User: The target is a cold-shock protein from Rhodococcus: MEHGVVLWFDAGLGHGFIRDDDGTEILVHYSQIDGSGYRFLTGGQRVRFEIGYGIFGRHAVNVQVC
The starting antibody Fv is: VH: QVQLVQSGAEVKKPGASVKVSCKGSGYSIKKDSIHWVRQAPGQRLEWIGEIFAKFESKKYNQKFKGRVTLTVDISASTAYMELSSLRSEDTAVYYCARSRRVGPLLLLDIWGQGTLVTVSS VL: DVVMTQSPLSLPVTPGEPASISCRSSQSLLSSLGDNLLNWYLQKPGQSPQLLIYGASNRASGVPDRFSGSGSGTDFTLKISRVEAEDVGVYYCMQSLHDPITFGQGTKVEIK
Where do they meet?

Model: Mainly on the target's strands and adjoining loops. All structures and binding effects here are computed, not measured. Numbering is sequential along each chain; H: and L: mark the antibody's heavy and light chains, and unprefixed residues are the target's.

CDR-H2 covers L13, H15, L27, H29 and F56 and forms a salt bridge with D10, which also has the acidic H:E50 and L:D99 nearby. CDR-H3 meets L7 and W8, while CDR-L1 reaches L7, G43 and G44.

User: What does the first trial, H:K59N+L:S32Y, do?

Model: Predicted binding is much weaker. H:K59 supplies the salt bridge to D10, and L:S32 hydrogen-bonds to the G43 backbone. The variant cannot be placed reliably, so the reasons are inferred: asparagine has no charge to pair with D10, and tyrosine may be too bulky beside G43.

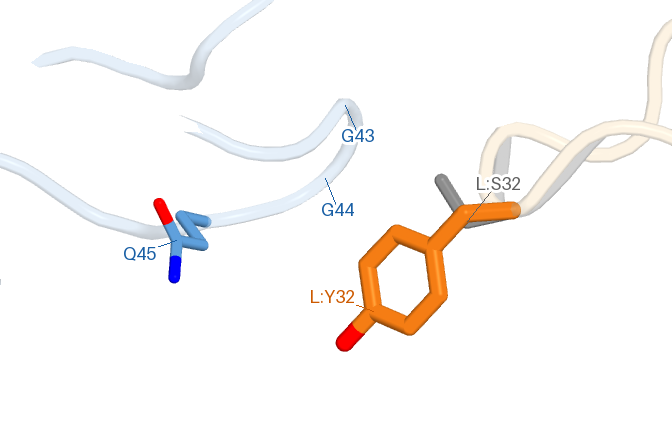
L:S32Y near G43, G44 and Q45, overlaid on the incumbent's pose, with the old side chain gray, the new one orange and target residues blue. Only one of the repeated predictions is pictured each time, with dashes for its possible hydrogen bonds; the text follows the consensus of the predictions, so the two can differ.

User: How about H:K54M+H:F55S+L:L33K?

Model: Computed binding drops sharply, and no dependable pose emerges. In the incumbent, H:K54 lies against L27 and F56 and hydrogen-bonds to the F56 backbone, H:F55 nestles among H15, L27, H29 and F56, and L:L33 touches L7 and G44. Losing the ring or putting a charge beside L7 could each spoil hydrophobic packing.

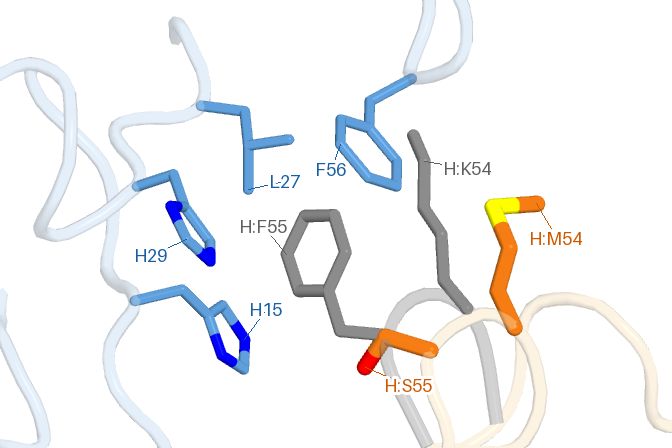
H:F55S and H:K54M overlaid on the incumbent's pose, with H15, L27, H29 and F56.

User: And H:F52Y+H:G103I?

Model: This pair is predicted to be very harmful. H:F52 rests on H15, while H:G103 in CDR-H3 skims L7, W8, R19 and E25. The new contacts are uncertain, but a branched side chain may not fit where glycine sits, or may reshape the loop.

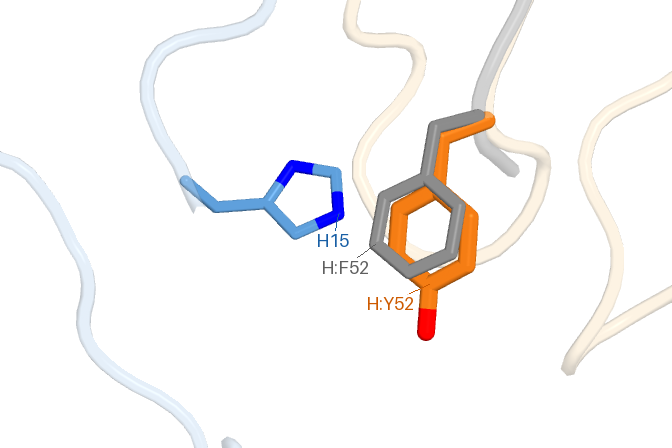
H:F52Y beside H15, overlaid on the incumbent's pose.

User: What comes of H:E50K+H:F55M?

Model: The modelled interface deteriorates badly, leaving no trustworthy pose. H:E50 touches L13 and sits near the like-charged D10, so lysine looks reasonable, yet it would add a positive charge where H:K59 already supplies one. Methionine keeps H:55 hydrophobic but lacks the flat ring that meets H15 and F56. Either replacement could be responsible.

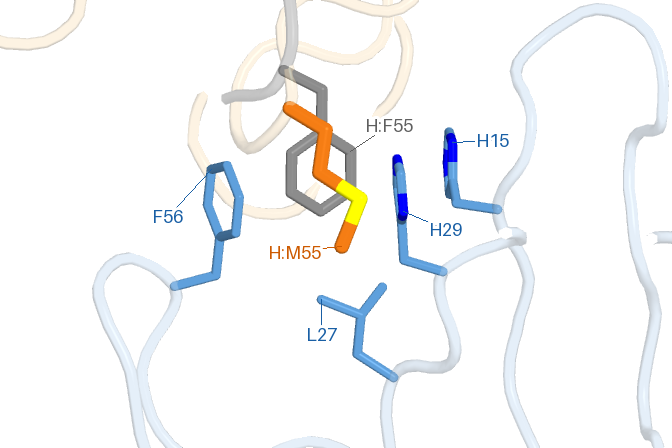
H:F55M with H15, L27, H29 and F56.

User: What about H:P104Y+L:L33V?

Model: Predicted binding is far weaker. Both original residues lean on L7, and the variant has no clear placement. Valine may be too short to reach L7, while tyrosine adds bulk and removes proline's constraint on CDR-H3.

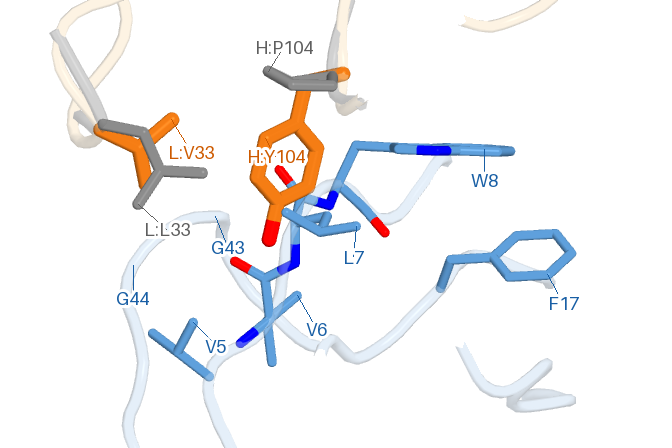
H:P104Y and L:L33V overlaid on the incumbent's pose, near L7, W8 and G44.

User: And H:P104Y+L:L33Y?

Model: Computed binding again goes far down, without a reliable pose. Two large rings may crowd the L7 patch that proline and leucine cover. Since this trial and the previous one share H:P104Y, neither reveals what L:33 tolerates by itself.

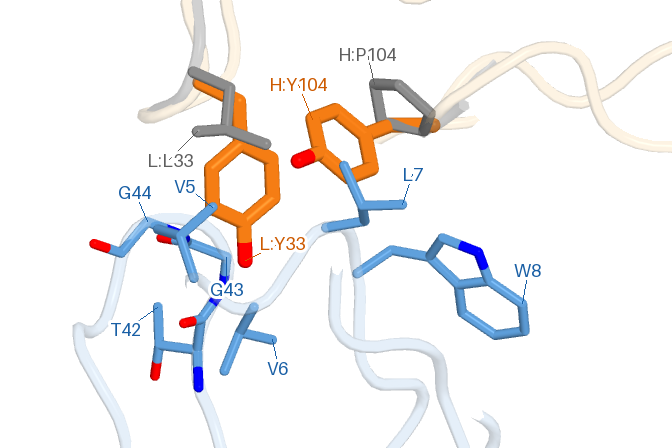
L:L33Y and H:P104Y overlaid on the incumbent's pose, near L7, W8, G43 and G44.

User: How does H:S33F+H:P104L fare?

Model: It is predicted to be strongly harmful, so the starting design remains the incumbent. H:S33 in CDR-H1 only grazes L13, and H:P104 sits against L7. Both replacements add bulk close to the target, which suggests crowding, though the variant's position is too uncertain to show it.

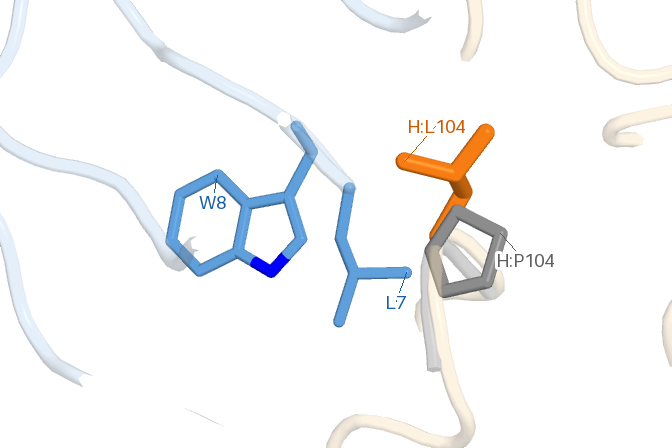
H:P104L overlaid on the incumbent's pose, beside L7 and W8.

User: What happens with H:K54F+H:P104S+L:S32G?

Model: The modelled interface improves, and this becomes the incumbent. H:F54 keeps contact with F56 but gives up lysine's backbone hydrogen bond and L27 contact. H:S104 only brushes L7 and W8, and L:G32 loses the hydrogen bond to G43. Aromatic packing on F56 may outweigh these losses, but no single replacement can take the credit.

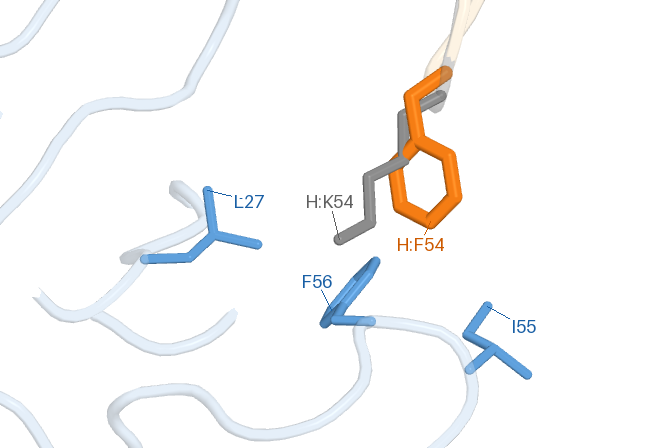
H:K54F with L27, I55 and F56.

User: On that background, what does H:F55S+H:S57G do?

Model: Predicted binding becomes much weaker, with no settled pose. Serine removes the ring that sits among H15, L27, H29 and F56. H:S57 both touches L13 and hydrogen-bonds to its backbone, a hold that glycine probably loosens.

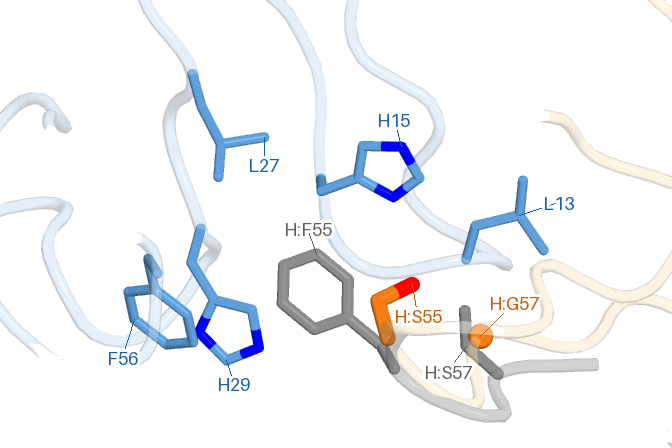
H:F55S and H:S57G overlaid on the incumbent's pose, with L13, H15, L27, H29 and F56.

User: And H:F52Y+L:G32S?

Model: The pair is predicted to be harmless but brings no clear gain, so the incumbent stays. H:Y52 rests on H15 as phenylalanine does, and L:S32 restores the hydrogen bond to G43, which apparently matters little. Tolerance of tyrosine here points to H:G103I as the likelier problem in the third trial.

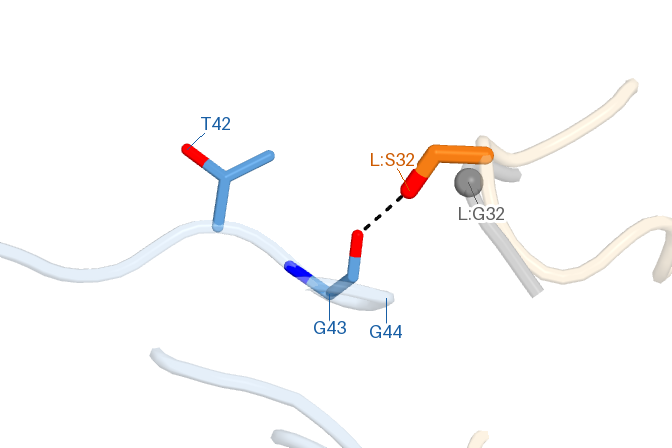
L:G32S with T42, G43 and G44.

User: What about L:G32T+L:L33G?

Model: Computed binding falls steeply, and the variant cannot be positioned with confidence. L:G32 has only glancing contact with G43 and G44, whereas L:L33 presses on L7 and G44. Removing that leucine plausibly costs hydrophobic contact, although threonine's branching may also interfere.

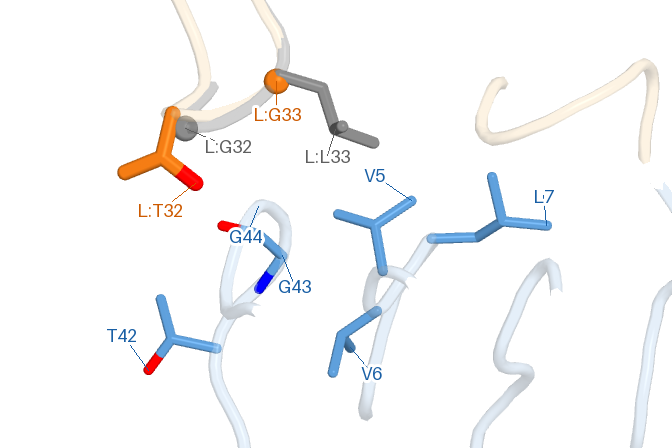
L:L33G and L:G32T overlaid on the incumbent's pose, near L7, G43 and G44.

User: How does H:F52Y+L:S31D compare?

Model: Predicted binding is stronger, and both replacements carry forward. H:Y52 keeps the H15 contact, while L:31 in CDR-L1 has no persistent target contact as serine or aspartate. The earlier neutral trial with H:F52Y hints that the light chain makes the difference, but the contacts do not explain how.

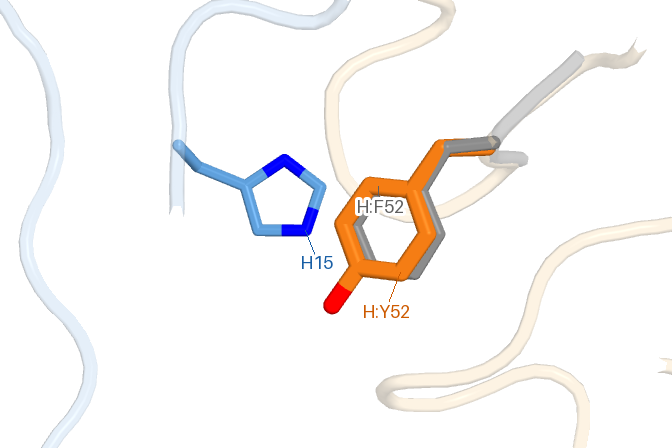
H:F52Y beside H15.

User: What does H:L107F+L:L37Q do?

Model: Computed binding goes up, giving a new incumbent. Neither H:107 in CDR-H3 nor L:37 in CDR-L1 steadily touches the target, before or after. A larger ring and a polar amide might change how the binding loops are supported, but that is conjecture.

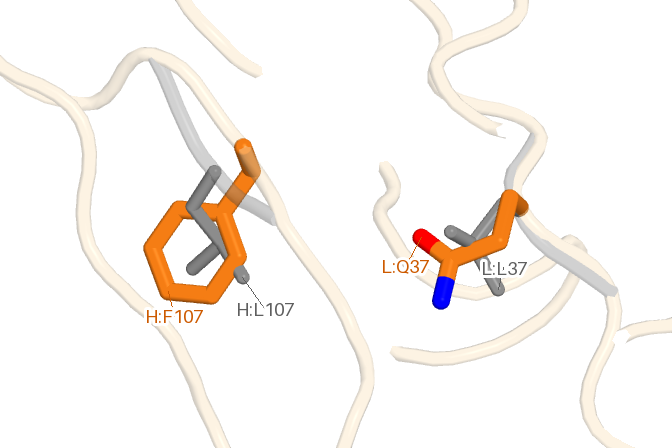
H:L107F and L:L37Q, with no target residue close enough to draw.

User: And H:F54M+H:K59S?

Model: The modelled interface deteriorates greatly. H:M54 does not maintain the ring's contact with F56. H:S59 still touches G12 but loses lysine's packing on D10 and L13, along with the salt bridge. L:D99 is no longer close to D10, yet any relief from repulsion seems too small to compensate.

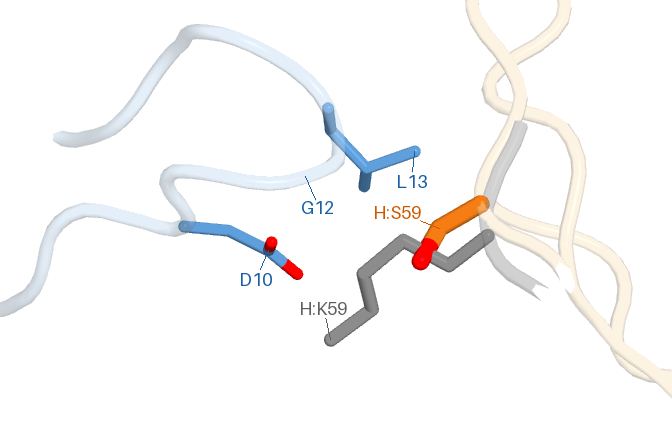
H:K59S with D10, G12 and L13.

User: What is the result of H:Y52N+H:F54P?

Model: Predicted binding is weaker, so the incumbent stands. H:N52 still meets H15, though with a smaller, nonaromatic side chain, and H:P54 loses contact with F56. Reduced aromatic packing is a plausible cause, and proline may also distort CDR-H2.

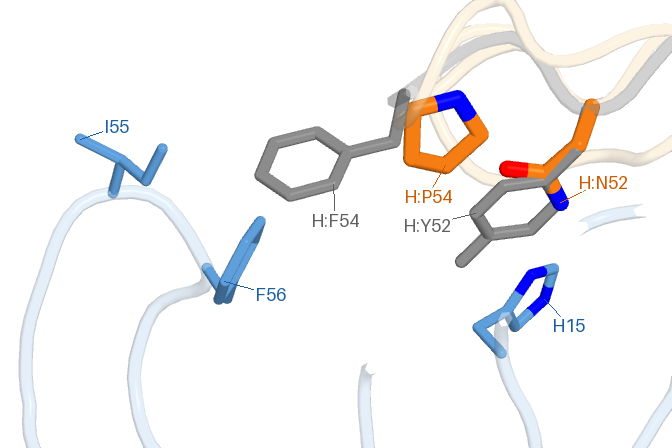
H:Y52N and H:F54P with H15, I55 and F56.

User: How about L:H98Q+L:I101Y?

Model: This pair is predicted to be helpful and joins the incumbent. Neither original CDR-L3 residue has a lasting target contact, nor does L:Q98, but L:Y101 just reaches D10. Elsewhere, H:Y52 gains packing on L13, and L:D99 no longer sits near D10. The benefit may therefore be indirect, through closer packing and less repulsion while the H:K59 salt bridge survives.

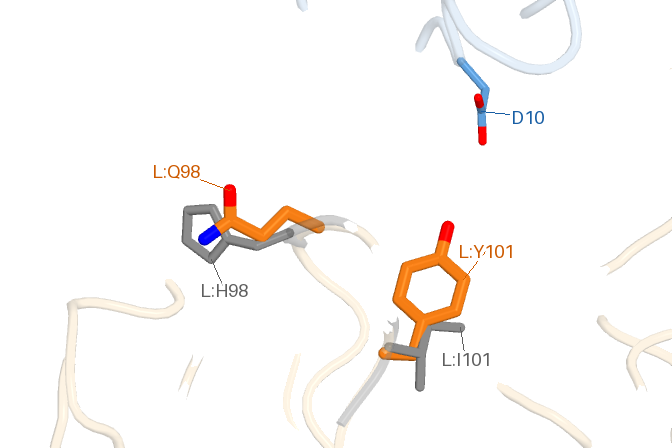
L:I101Y and L:H98Q with D10.

User: Which design is best overall?

Model: The incumbent from that trial: VH: QVQLVQSGAEVKKPGASVKVSCKGSGYSIKKDSIHWVRQAPGQRLEWIGEIYAFFESKKYNQKFKGRVTLTVDISASTAYMELSSLRSEDTAVYYCARSRRVGSLLFLDIWGQGTLVTVSS VL: DVVMTQSPLSLPVTPGEPASISCRSSQSLLDGLGDNQLNWYLQKPGQSPQLLIYGASNRASGVPDRFSGSGSGTDFTLKISRVEAEDVGVYYCMQSLQDPYTFGQGTKVEIK

It carries H:F52Y+H:K54F+H:P104S+H:L107F and L:S31D+L:S32G+L:L37Q+L:H98Q+L:I101Y. Its predicted binding is much stronger than the starting design's, and its interface is modelled with confidence.

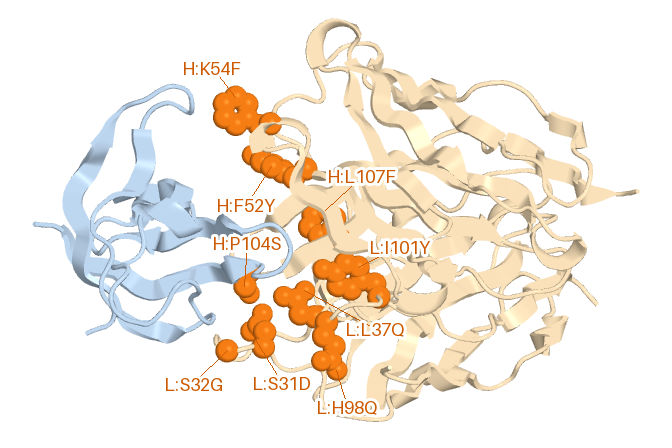
The whole final complex, with the target pale blue, the binder pale orange and side chains that differ from the start as orange spheres.

User: What does this target want from a binder?

Model: The predictions favor an aromatic CDR-H2: tyrosine at H:52 against L13 and H15, phenylalanine at H:54 against I55 and F56, and phenylalanine at H:55 among H15, L27, H29 and F56. Beside these rings, they favor keeping serine at H:57 for the L13 backbone and lysine at H:59 for D10. H:R101 covers W8, and the hydrophobic L:L33 covers L7. Gains also come with replacements in CDR-H3, CDR-L1 and CDR-L3 that have little or no target contact.

The predictions disfavor variants that lose the rings at H:54 or H:55, the charge at H:59 or the leucine at L:33, and those that add bulk at H:103 or H:104, where the best design has glycine and serine. Every trial combines replacements, so these preferences for individual positions remain inferences.